Target, small ribosomal subunit protein bS6 from Cyanobacteriota: MTHDPYYETMYILRPDIPEEEVESHLTKYRDMLVEAGAEVLDNQMRGKRRLAYPIAKHKEGIYVQLSHNGDGQHVAVLEKAMRLSEDVIRYLTVKQEGPLPAPRVMPGSEAAQQQQAEAAASAD

Starting binder, a nanobody: QLQLVESGGGLVQAGGSMRLSCAASRNSLFEFTGWHRQAPGKQRELVAKILLGIITYADSVKGRFTISRDNTKNTVYLQMNSLKVEDTAVYYCAAVTMDDNTLYWGQGTQVTVSS

Folding the sequences together gives this model.
Amino acid sequence: MTHDPYYETMYILRPDIPEEEVESHLTKYRDMLVEAGAEVLDNQMRGKRRLAYPIAKHKEGIYVQLSHNGDGQHVAVLEKAMRLSEDVIRYLTVKQEGPLPAPRVMPGSEAAQQQQAEAAASAD
Amino acid sequence: QLQLVESGGGLVQAGGSMRLSCAASRNSLFEFTGWHRQAPGKQRELVAKILLGIITYADSVKGRFTISRDNTKNTVYLQMNSLKVEDTAVYYCAAVTMDDNTLYWGQGTQVTVSS
Repeated sequence: MTHDPYYETMYILRPDIPEEEVESHLTKYRDMLVEAGAEVLDNQMRGKRRLAYPIAKHKEGIYVQLSHNGDGQHVAVLEKAMRLSEDVIRYLTVKQEGPLPAPRVMPGSEAAQQQQAEAAASAD
Repeated sequence: QLQLVESGGGLVQAGGSMRLSCAASRNSLFEFTGWHRQAPGKQRELVAKILLGIITYADSVKGRFTISRDNTKNTVYLQMNSLKVEDTAVYYCAAVTMDDNTLYWGQGTQVTVSS
């Protein structure tokens, strides 16, 4: 695990958004960061969760974690897109000191299946 | 201007427990808060954080440390159990509030774990 600093953006989508549209947001912001010259370190849907306080009368939202690094100007590009989105009800970017936490692996996901295969292959 | 003041540090035997507090100077809702630590000769590292309500722990402290907050007291806590000598460090709290995008840091509190 590296102790290098990185940026962490947590954004929250309105709770009634179709799942296909959630995936569209994950892809769009990842691609946007790459085009801005940034490195995408983690891009993970955290699922629907209760909000700490209501936002636009919603009591829950779909949380997405996006960790990235770059020259700092990439953050403005990302946040402008989120601010203009009708689906993003909150976002916050924090520059973190690290280390980058291990990615959460959801059961049955492509990443979990890949990790299982890798663990089985390296078990001696 | 927000000020964060850590307290609760000190000397503790290995295997013991300690609770750190981080009090904010004004009534505000925290959108981010976290505890970091810096051991001698090492880079400062994340211990635990709450970001928009999502709690994350460093792997080295999972199951031993618990972060929490009391919004009525504008205070963030770090409960540290099963302390080890390698937990010895200066612990800092950090926060971003709802009305300000600035990341604020406290001055730190020393935690020393003796064997």

The site centres on the target's strands, where nonpolar M10, L92 and V94 lie among charged E8, R46, R49 and R90, with loop residues Y53 and E97 also taking part. Below, residues belong to the binder unless marked as the target's, and numbering is sequential, without an antibody scheme. All structures and outcomes are a model's predictions, untested by experiment.

## Mutant 1

What does E31D/K49G do to the starting design?

Result: The model finds binding far less likely. E31 in CDR1 and K49 in CDR2 start with salt bridges to target R90 and E8, respectively. Aspartate shortens one side chain and glycine removes the other, but with no reliable placement of the mutant, neither can be singled out.

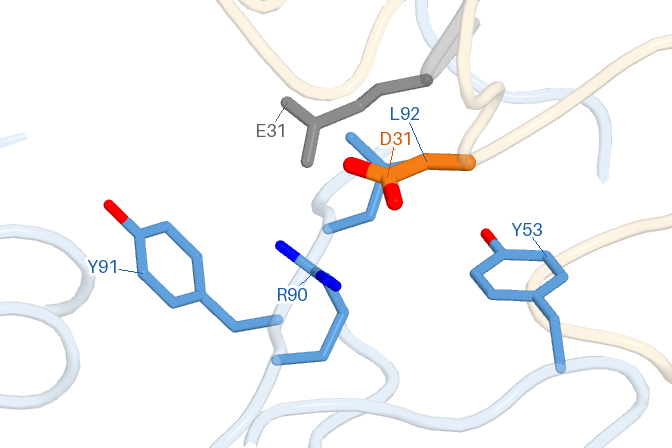
E31D near target Y53 and R90, with the old side chain gray, the new orange and target residues blue. Each close-up shows one of several predicted models, with close polar atoms joined by dashes; the text follows the consensus of the predictions, so the two can differ.

## Mutant 2

How does F32I/L52V/T56E compare with the start?

Result: Predicted binding is far less likely, and the binder's position is uncertain. Originally F32 rests on target V94 and Q96, L52 on target M10, R90 and L92, and T56 on target P101. Smaller, beta-branched side chains at 32 and 52 may leave gaps.

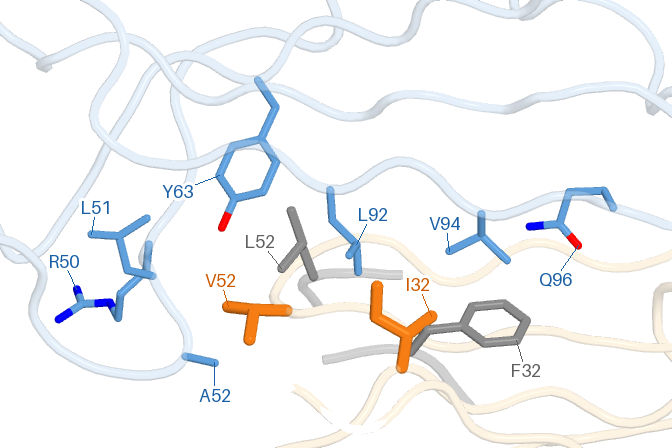
L52V and F32I overlaid on the earlier pose, near target Y63, L92, V94 and Q96.

## Mutant 3

What about L52F/T56I, both in CDR2?

Result: This too is far less likely to bind, by the model, with no dependable pose. Besides packing, L52 makes a backbone hydrogen bond to target Y63. A rigid ring might disturb that fit, though T56I could also contribute.

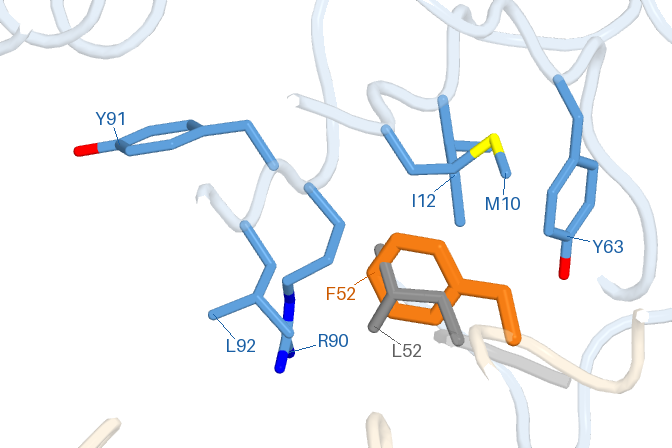
L52F among target M10, I12, Y63 and L92.

## Mutant 4

How does the adjacent pair L51I/L52W fare?

Result: The modelled chance of binding falls. L51 originally lies against target E8, M10 and L92. New branching there and a bulky neighbour may fit this patch poorly, but the complex is too uncertain to tell.

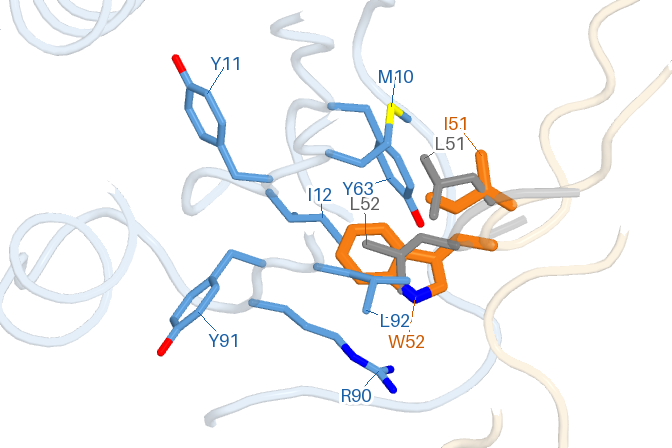
L52W and L51I near target M10, Y63, R90 and L92.

## Mutant 5

What follows from K49T/N101W?

Result: Binding is predicted to be far less likely, and no trustworthy pose emerges. N101 in CDR3 only grazes target L92, and tryptophan adds considerable bulk. Threonine, like glycine, cannot replace K49's salt bridge to target E8, suggesting that the charge matters.

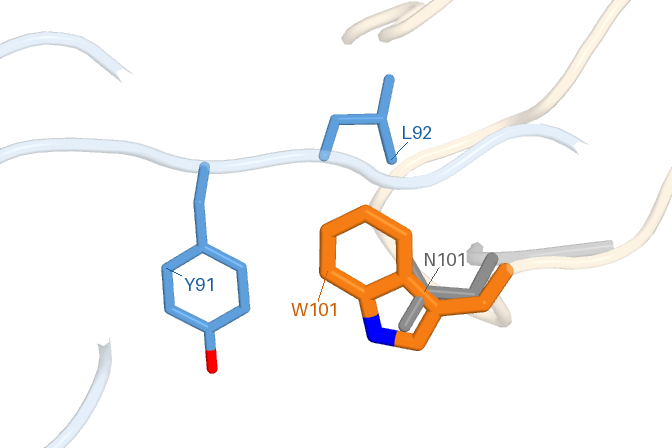
N101W overlaid on the earlier pose, beside target Y91 and L92.

## Mutant 6

Where does L51M/I54V leave the design?

Result: It is more likely to bind, by the model, and becomes the running best. Flexible M51 keeps leucine's contacts and also reaches target V94, plausibly covering the nonpolar patch better. V54 retains the packing against target M10, R49 and Y63. Framework L46 loses its backbone hydrogen bond to target G98.

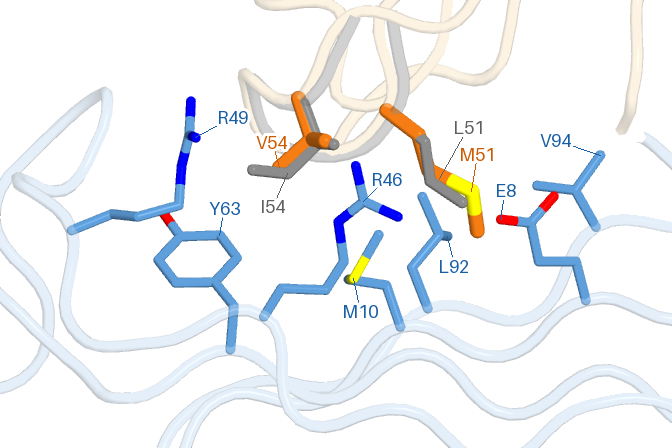
L51M and I54V with target M10, R49, Y63 and V94.

## Mutant 7

What does E31D/F32Y do in CDR1?

Result: The predicted chance of binding rises, and both changes carry forward. D31 keeps the salt bridge to target R90 and exchanges contact with target L92 for a hydrogen bond to target Y53. Y32 still covers target V94, while its hydroxyl allows a hydrogen bond to target Q96. These polar contacts, plus one from framework H36 to target E97, may explain the gain.

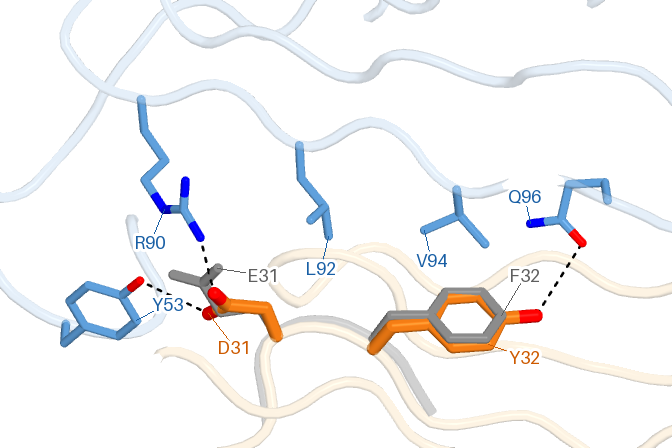
E31D and F32Y with target Y53, R90, V94 and Q96.

## Mutant 8

How does D31E/M51Y/V54E compare with the running best?

Result: The model rates it less likely to bind. Y51 adds hydrogen bonds to the target's backbone, and E54 forms salt bridges with target R46 and R49. However, position 54 leaves target M10, and the hydrogen bonds to target Y53 and E97 disappear. The new polar contacts may not repay those losses.

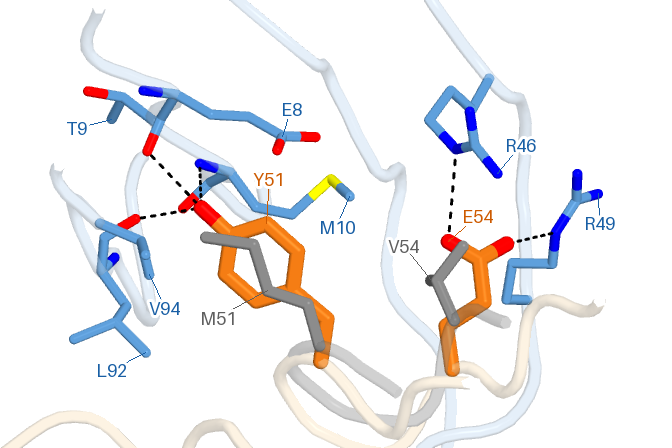
M51Y and V54E near target E8, M10, R46 and R49.

## Mutant 9

What comes of D31Q/L52M?

Result: Predicted binding is about as likely, so the running best stays. Neutral Q31 swaps the salt bridge to target R90 for a hydrogen bond and loses target Y53. M52 preserves leucine's contacts and adds target Y91, so gains and losses may cancel.

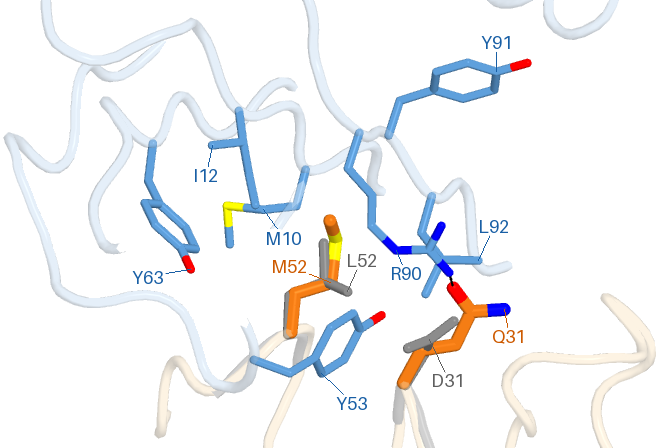
L52M and D31Q with target Y53, R90 and Y91.

## Mutant 10

What about L29K/I55A/L103V, one change per CDR?

Result: The model sees little difference, and the changes are not kept. K29 gives up packing against target Y53, V103 loses a faint contact with target K95, and position 55 has no consistent partner before or after. These positions appear peripheral.

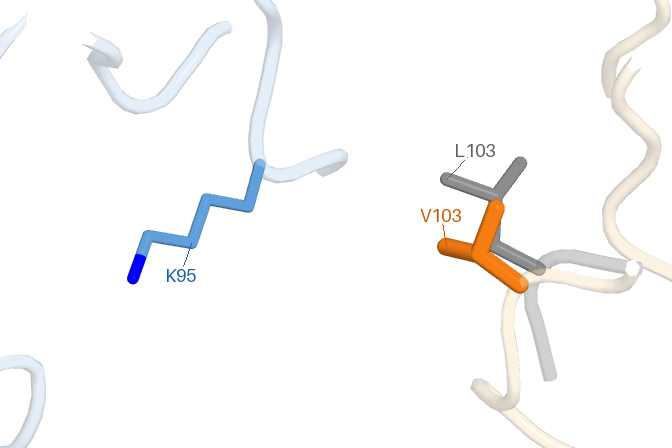
L103V beside target K95.

## Mutant 11

How does T56D/V96I/N101R fare?

Result: By the model, it is far more likely to bind, making it the running best. Where T56 only brushes target R46, negatively charged D56 forms a salt bridge. In CDR3, the larger I96 reaches target L92, whereas valine has no stable contact. R101 merely skims target E79 and Y91, so the other two changes seem likelier contributors, though none is tested alone.

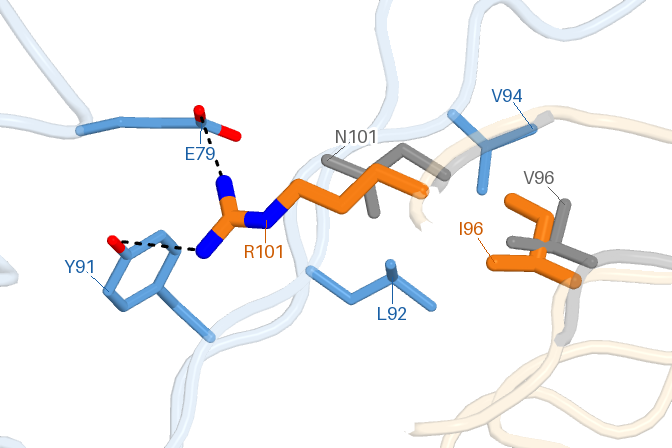
N101R and V96I near target E79, Y91 and L92.

## Mutant 12

What happens with M51I/D56T?

Result: The modelled chance of binding drops steeply. Restoring threonine removes the salt bridge to target R46, while the shorter, branched I51 keeps target E8 and M10 but loses target L92 and V94. Either loss could be responsible.

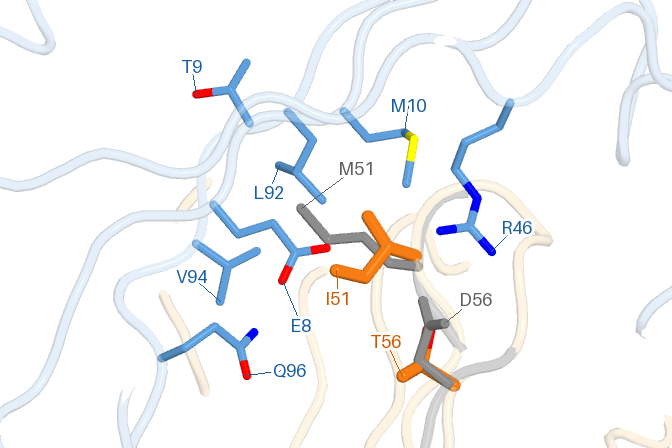
M51I and D56T with target M10, R46, L92 and V94.

## Mutant 13

What is the effect of K49R/M51I/L103E?

Result: Binding becomes less likely in the model. R49 keeps the salt bridge to target E8 and adds hydrogen bonds to target Y6 and Q96, while E103 finds no lasting partner. I51 touches only target M10, and I96 slips off target L92, suggesting that thinner nonpolar packing is the cost.

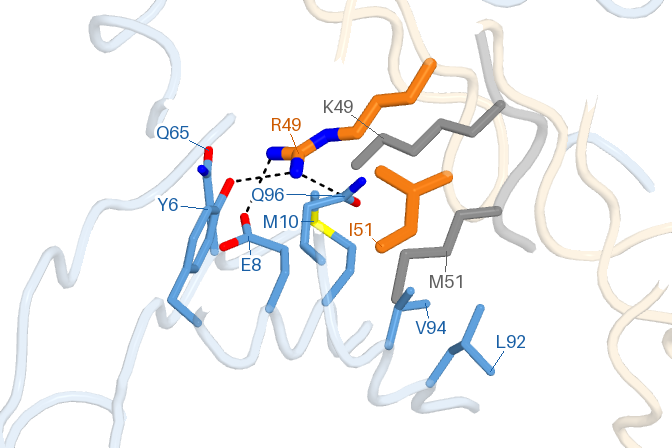
M51I and K49R near target Y6, E8, M10 and Q96.

## Mutant 14

Where does L29I/D99E/R101P lead?

Result: The predicted likelihood of binding holds level, and the running best stands. I29 sits more fully against target Y53, position 99 stays uninvolved, and P101 sheds arginine's glancing contacts. Arginine at 101 therefore seems dispensable.

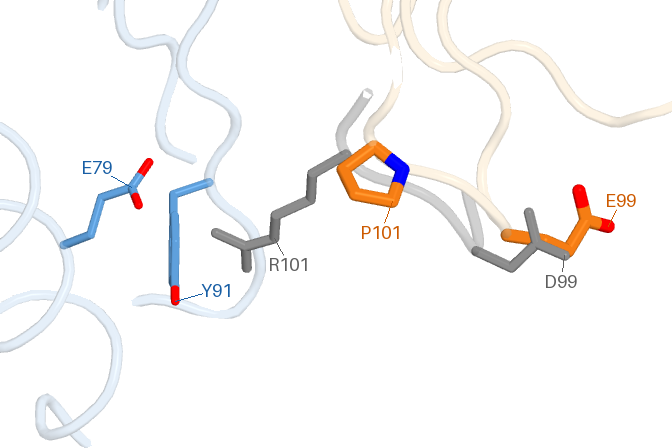
R101P and D99E with target E79 and Y91.

## Mutant 15

How does L52W/M98E turn out?

Result: It is less likely to bind, by the model. W52 touches more of the target but loses the backbone hydrogen bond to target Y63, and neighbouring M51 leaves target E8, perhaps through crowding. E98 replaces methionine's packing against target Y53 with a hydrogen bond, which may also suit that ring less.

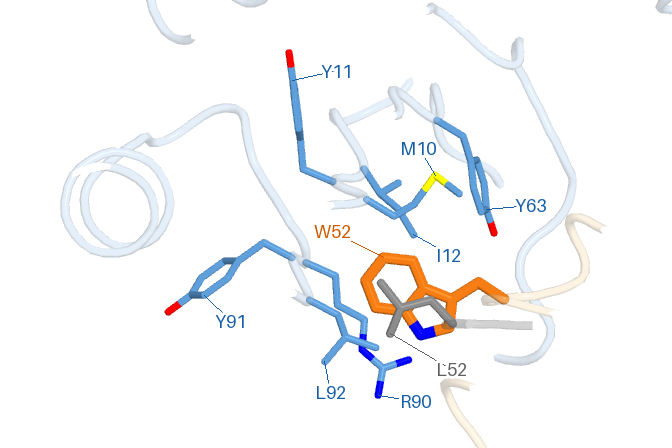
L52W among target M10, I12, Y63 and Y91.

## Mutant 16

What does reverting CDR1 with D31E/Y32F do?

Result: The model judges binding less likely. The salt bridge to target R90 and packing against target V94 survive, but the hydrogen bonds to target Y53 and Q96 go, and I96 shifts from target L92 to target V94. This mirrors mutant 7 and supports D31 and Y32 as a pair.

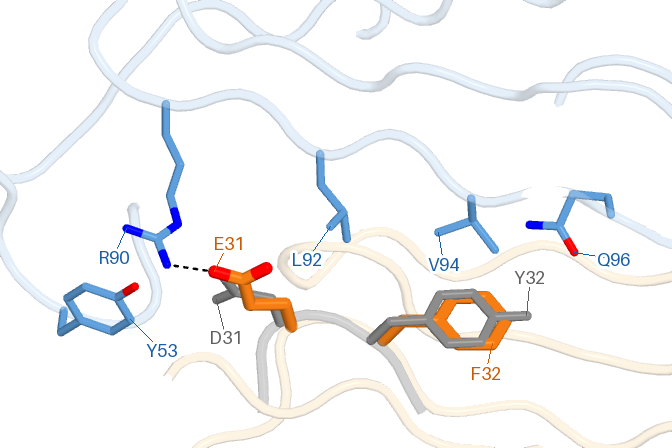
Y32F and D31E with target Y53, R90, V94 and Q96.

## What the target favors

The overall best is mutant 11, carrying E31D/F32Y/L51M/I54V/T56D/V96I/N101R and predicted to be far more likely to bind than the start: QLQLVESGGGLVQAGGSMRLSCAASRNSLFDYTGWHRQAPGKQRELVAKIMLGVIDYADSVKGRFTISRDNTKNTVYLQMNSLKVEDTAVYYCAAITMDDRTLYWGQGTQVTVSS

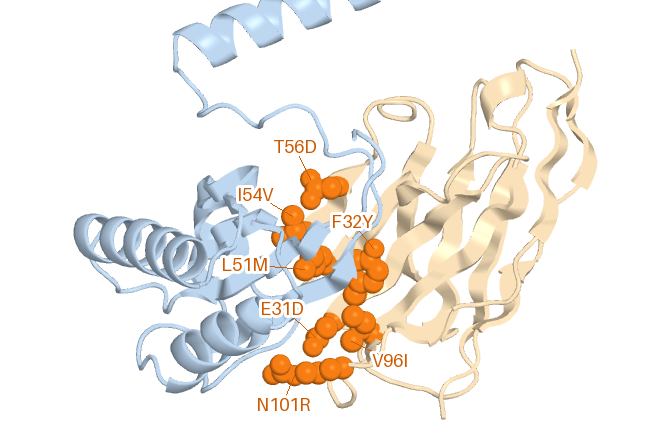
The final complex, with the target pale blue, the binder pale orange and side chains changed from the start as orange spheres.

The predictions favor a nonpolar centre over target M10, L92 and V94: flexible methionine at 51, leucine or perhaps methionine at 52, valine at 54 and isoleucine at 96. Around it they favor complementary charges, with D31 facing target R90, K49 facing target E8 and D56 facing target R46. Y32 supplies both a ring and a hydrogen bond, M98 covers target Y53, and framework H36, R44 and W105 meet target E97.

The predictions disfavor designs with a neutral residue at 49, isoleucine at 51, or valine or an aromatic ring at 52. Because every mutant combines changes, these preferences at single positions remain inferences.